# Substitutions in a minibinder against a Paenibacillus LytR/AlgR response regulator

The target, a Paenibacillus LytR/AlgR family response regulator transcription factor, or possibly one domain of it: MLKIYLLDCDEDHMRRMKDIFGHMPETQVVGCSSNPKIALNEVEALKPDAVFLDIELEGISGLDMSDIIRAKCAAEIVFVTASRHYALHAFEKQAVDYILKPLTADRLLRTIGLLDKRSSLPESRLL

The starting binder, 64 residues in three helices: MSPEKYFEIRRRLGKKIKEYKKKLKKGEKNKELLKSILKDMIKLAEYFSDEELEEQIEEYKKLQ

The site ran from the target's L88 and F91, bordered by R84 and E92, across the Q94–V96 loop to L114, K117, R118 and L121. Below, residues numbered up to 64 are the binder's and higher ones are the target's. All structures and outcomes were computed rather than measured, so they may be mistaken. Each variant was built on and compared with the baseline, the best design up to that point.

## R11→L/G14→W

In helix 1, R11 lay against the target's Q94 and L127, with a backbone hydrogen bond to Q94, while G14 grazed F91, E92 and Q94. The variant came out far behind in the prediction and could not be placed reliably. Tryptophan may have been too large for the space beside glycine, though its effect was not separated from the leucine's.

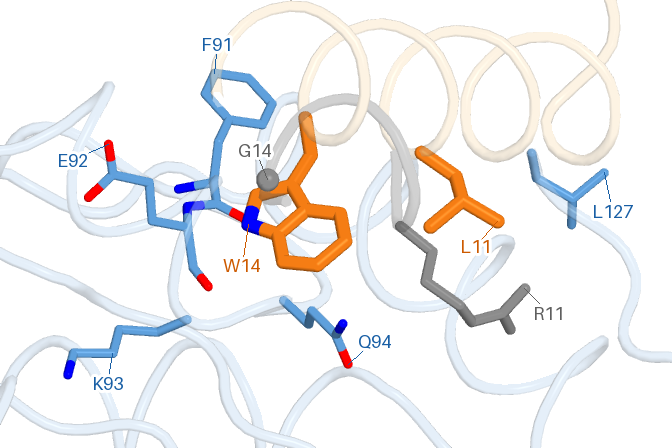
G14→W/R11→L near the target's F91, E92, Q94 and L127, with old side chains gray, new ones orange and target residues blue. These views use one predicted model apiece and draw its polar contacts as dashes; a bond that most other predictions lack is treated as absent in the text.

## R11→S/K23→L

R11, the neighbor of Q94 and L127, changed here alongside K23, which had no consistent target contact. The pair was computed to be favorable and became the baseline. S11 kept the backbone hydrogen bond to Q94, suggesting that the long side chain was dispensable, and L23 stayed out of the interface. Other contacts shifted, with the binder's F48 reaching F91, but neither substitution could be credited alone.

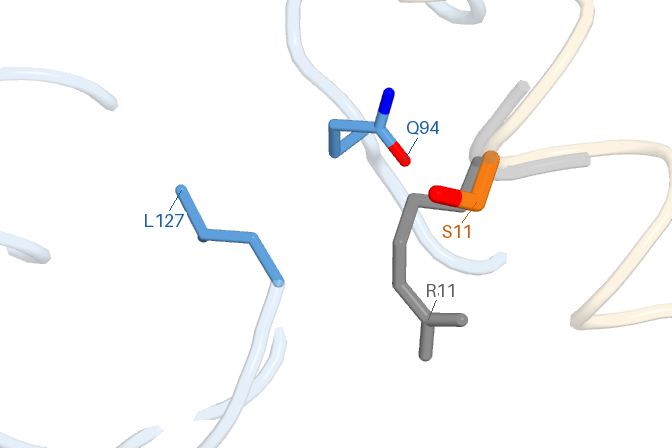
R11→S beside the target's Q94 and L127.

## K21→L/I57→K

The binder's K21, in helix 1, formed a salt bridge with E92, and I57, in helix 3, brushed L88. The modelled interaction got much weaker, leaving no dependable arrangement to inspect. One possibility is that a charge at position 57 disturbed hydrophobic packing within the binder or beside L88.

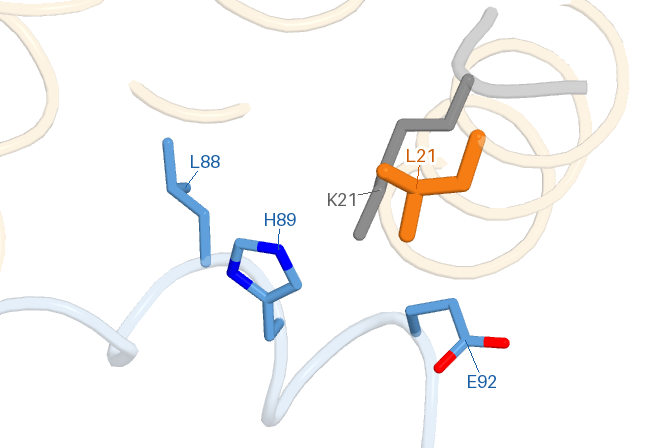
K21→L with the target's L88, H89 and E92.

## I17→A/E55→Q

I17 in helix 1 rested against the target's L88 and E92, whereas E55 in helix 3 only skimmed R84. Together the substitutions were predicted to be very harmful, and the binder's position became uncertain. Alanine probably left L88 less well covered than isoleucine had, although this variant did not isolate that loss.

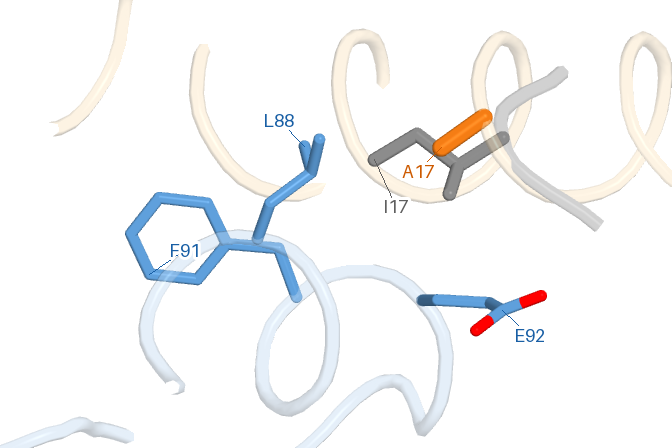
I17→A with the target's L88, F91 and E92.

## L13→A/K21→L

On helix 1, L13 contacted the target's F91 and K21 paired with E92. This combination was predicted to diminish binding sharply. The binder shifted, with A13 scarcely reaching F91 and L21 only grazing H89 and E92, and F48 also lost F91. Shortening L13 plausibly removed support for that aromatic ring, which new contacts from I17 and L44 did not replace.

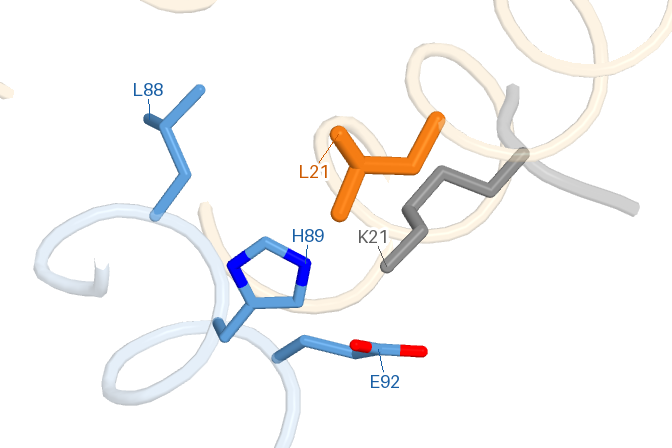
K21→L near the target's L88, H89 and E92.

## K21→L/E55→Q

The baseline still had the K21 salt bridge to E92 and E55's marginal contact with R84. Replacing both put the variant far ahead in the prediction, and it became the baseline. L21 now lay against the target's L88, while F7 gained K117 and E52 gained L100.

Covering a hydrophobic residue may have been worth more than an exposed salt bridge. Both substitutions had appeared in unfavorable variants, which cast suspicion on their earlier partners, I57→K, I17→A and L13→A, although the benefit might have required this particular pairing.

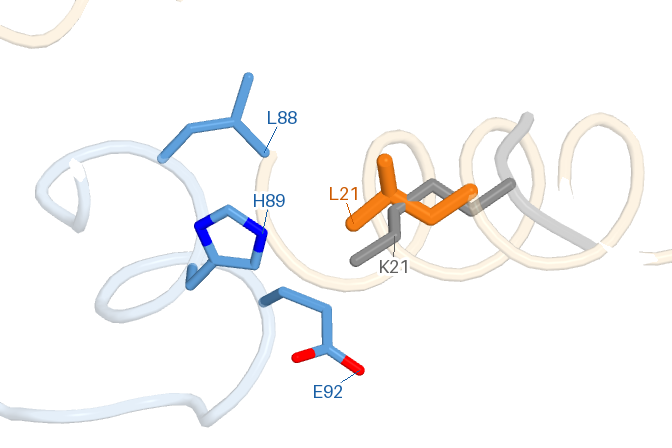
K21→L alongside the target's L88, H89 and E92.

## E4→A/E52→D

E4, early in helix 1, touched the target's L121, and E52 in helix 3 bridged to R84 and contacted L100. The modelled interaction got stronger, and both substitutions were carried forward. A4 hardly reached L121, while D52 gave up L100 but lay against R84 and kept the salt bridge. The shorter acid may have suited that pairing, though removing E4 could also have contributed.

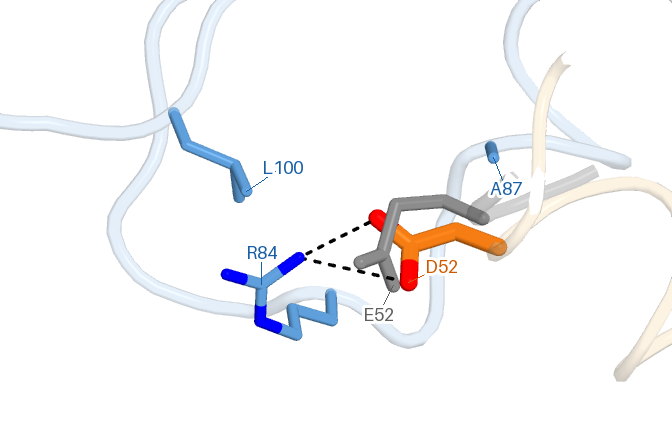
E52→D with the target's R84, A87 and L100.

## G14→L/Q56→E

G14 sat just within reach of F91, E92 and Q94. Q56, in helix 3, hydrogen-bonded to the target backbone at H85, A87 and L88. The variant was computed to be strongly unfavorable and gave no trustworthy complex. Leucine may have crowded position 14, as suspected for tryptophan, while glutamate would have lost the amide's hydrogen-bond donor and brought a charge against the backbone.

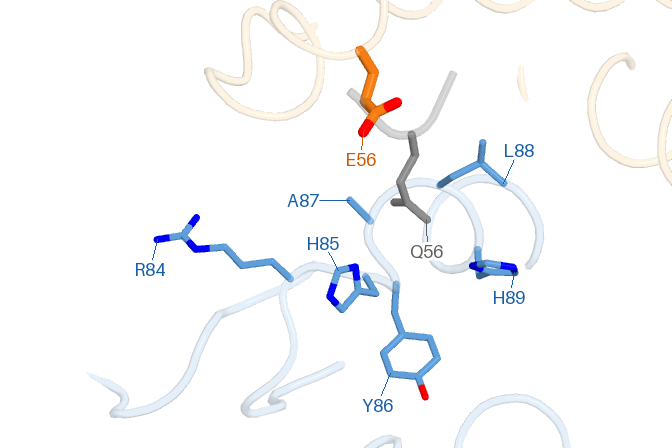
Q56→E laid onto the earlier design's pose, near the target's H85, A87 and L88.

## A4→V/L21→A

By now both binder residues made only light contacts, A4 with L121 and L21 with L88, H89 and E92. The prediction put this variant far behind. V4 still only brushed L121, A21 retained just a trace of contact with E92, and the binder's K18 lost its salt bridge to E92. Leucine's bulk at 21 may have mattered more than its sparse contacts implied, and valine is also a poorer helix former than alanine.

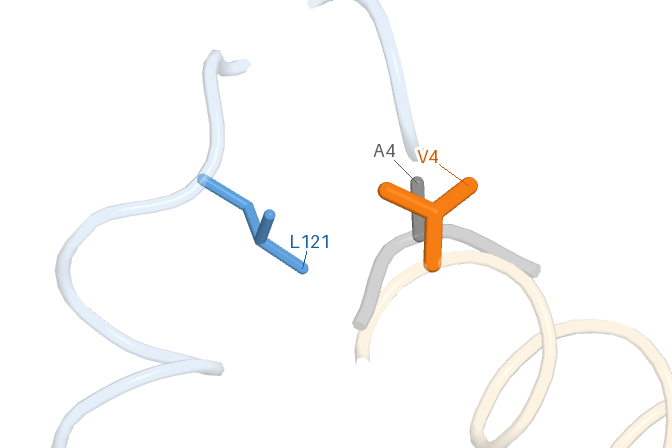
A4→V beside the target's L121.

## F7→H/K15→V

In helix 1, F7 nestled among the target's L114, K117, R118 and L121, and K15 hydrogen-bonded to the L127 backbone. Predicted binding fell steeply, with no well-defined placement. Histidine was probably a poor match for those leucines and the aliphatic stems of the basic residues, and valine could not supply lysine's side-chain hydrogen bond.

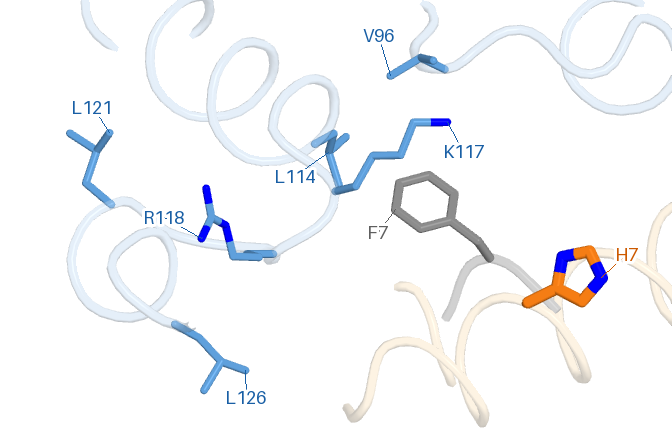
F7→H among the target's L114, K117, R118 and L121.

## K18→Y/L53→I

K18 in helix 1 formed a salt bridge with E92, while L53 in helix 3 touched both L88 and F91. The substitutions were predicted to be highly harmful, and the model settled on no reliable complex. Isoleucine branches closer to the backbone than leucine and may have fitted this hydrophobic patch poorly. Tyrosine's bulk could have added to the cost.

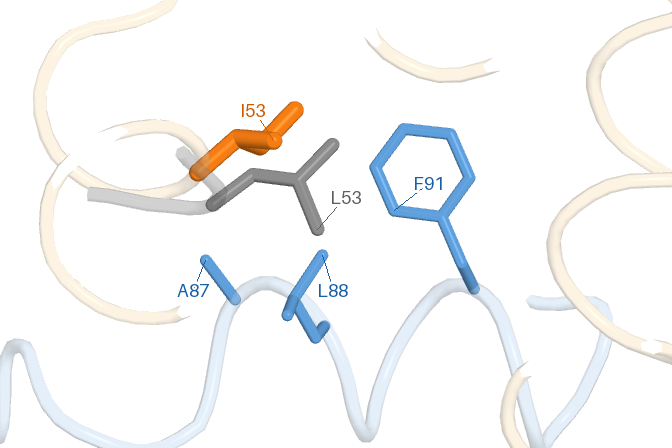
L53→I near the target's A87, L88 and F91.

## F7→W/L53→I

F7 occupied the patch around the target's L114, and L53 spanned L88 and F91. Here the modelled interaction became much weaker. W7 reached V96 but lost K117, and I53 kept F91 but lost L88. A second poor result with isoleucine suggested that leucine's shape mattered, without clearing the tryptophan.

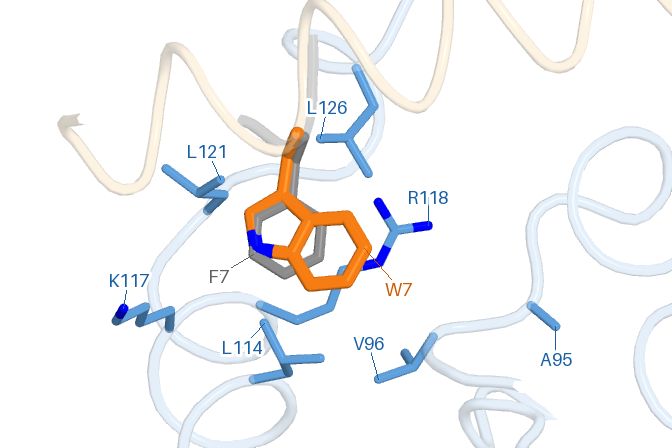
F7→W among the target's V96, L114, K117, R118 and L121.

## P3→D/R10→Y

In helix 1, P3 touched the target's K117, while R10 lay against F91 and hydrogen-bonded to the backbone of A95 and V96. This pair was computed to be very unfavorable, and its docking was unresolved. Tyrosine probably could not reproduce arginine's ability to donate hydrogen bonds to neighboring carbonyls, though D3 may have shared the blame.

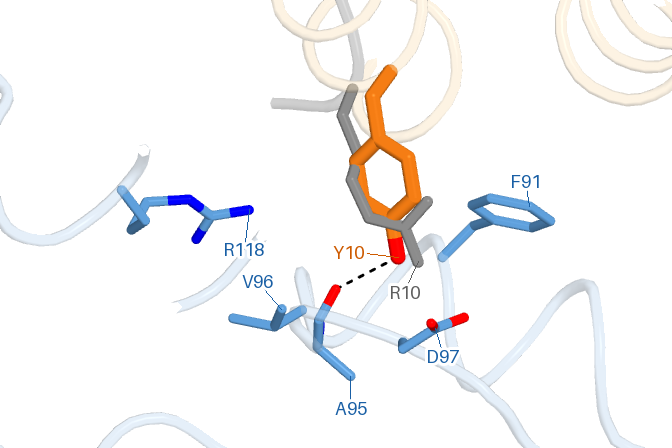
R10→Y with the target's F91, A95 and V96.

## A4→L/F7→R

A4 grazed the target's L121, and F7 contacted L114, K117, R118 and L121. The change was predicted to be essentially neutral, so the baseline stayed. L4 made no lasting contact, but R7 lay along L114, hydrogen-bonded to its backbone and formed a salt bridge with E76. Arginine's reach apparently let it offset lost aromatic packing with polar contacts, an option the shorter histidine may have lacked.

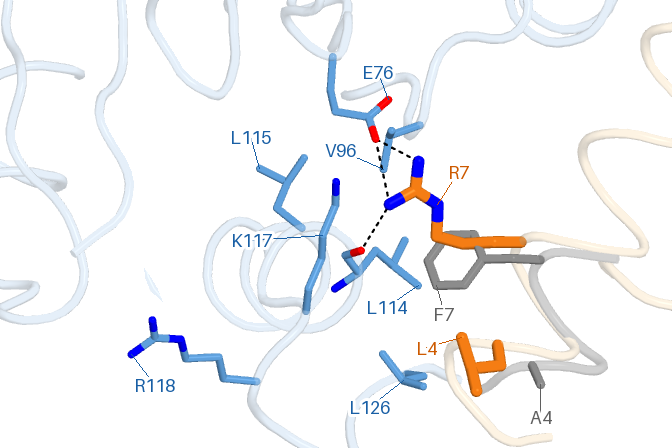
F7→R/A4→L near the target's E76, L114, K117 and R118.

## K15→R/K18→A

The binder's K15 bonded to the L127 backbone, and K18 paired with E92. Replacing them was predicted to be harmless but no real gain, and neither substitution was kept. R15 and A18 only skimmed Q94 and E92, respectively, while S11 gained a hydrogen bond to Q94. Both lysine contacts thus seemed expendable, pointing toward H7 and I53 as likelier culprits in the earlier pairs.

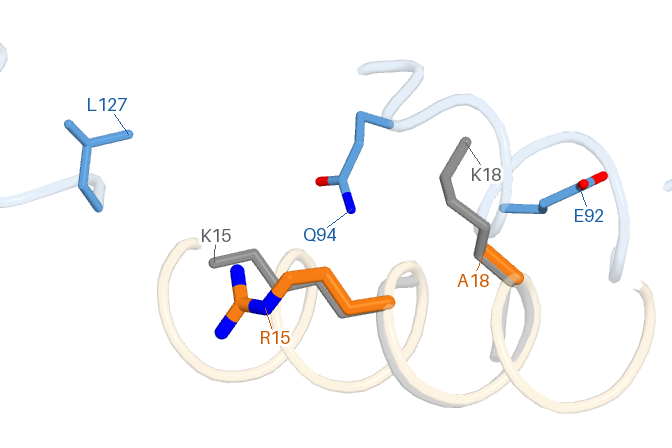
K18→A/K15→R with the target's E92, Q94 and L127.

## F48→Y/Q56→Y

F48 in helix 2 touched the target's F91, and Q56 lay against H85 and L88 while bonding to the backbone there and at A87. The variant finished far behind in the prediction, without a credible binding geometry. A rigid ring at 56 probably could not reproduce glutamine's hydrogen bonds, and the added hydroxyl at 48 may have been costly to bury.

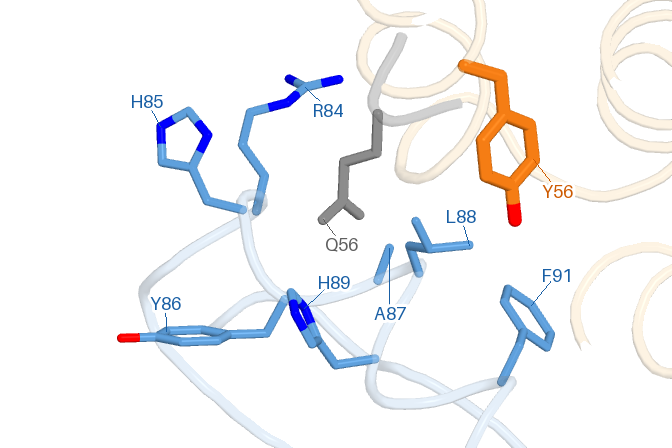
Q56→Y near the target's H85, A87, L88 and F91.

## The final design and what the target wants

The best design carried E4→A/R11→S/K21→L/K23→L/E52→D/E55→Q and came out far ahead of the start in the prediction, with a confidently modelled interface.

Its sequence: MSPAKYFEIRSRLGKKIKEYLKLLKKGEKNKELLKSILKDMIKLAEYFSDEDLEQQIEEYKKLQ

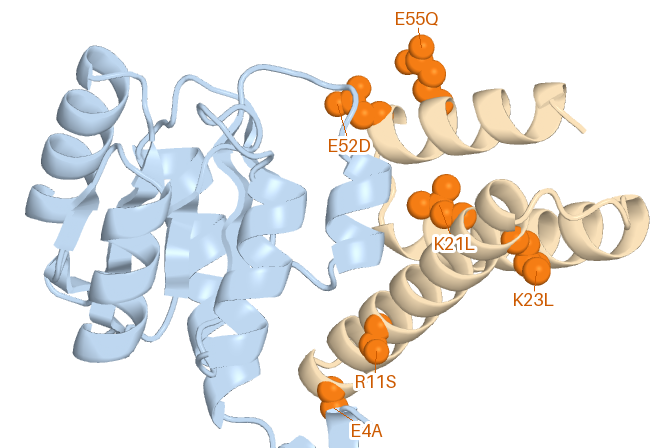
The whole final complex, with the target pale blue, the binder pale orange and side chains that differ from the start as orange spheres.

The predictions favored hydrophobic cover for the target's L88 and F91, supplied by the binder's L13, I17, F48, L53 and Y60, with L21 at the edge. Around this, they favored side chains that hydrogen-bond to the target backbone, R10 to A95 and V96 and Q56 to H85, A87 and L88, along with an acid at 52 facing R84. The target's L114 patch accepted phenylalanine at 7, or an arginine that also reached E76. Serine sufficed at 11, and the lysines at 15 and 18 appeared replaceable.

The predictions argued against bulk at 14, alanine at 13, 17 or 21, histidine or tryptophan at 7, isoleucine at 53, lysine at 57, and the replacements tried for R10 and Q56. Because every variant carried a pair of substitutions, these single-position preferences remain inferences.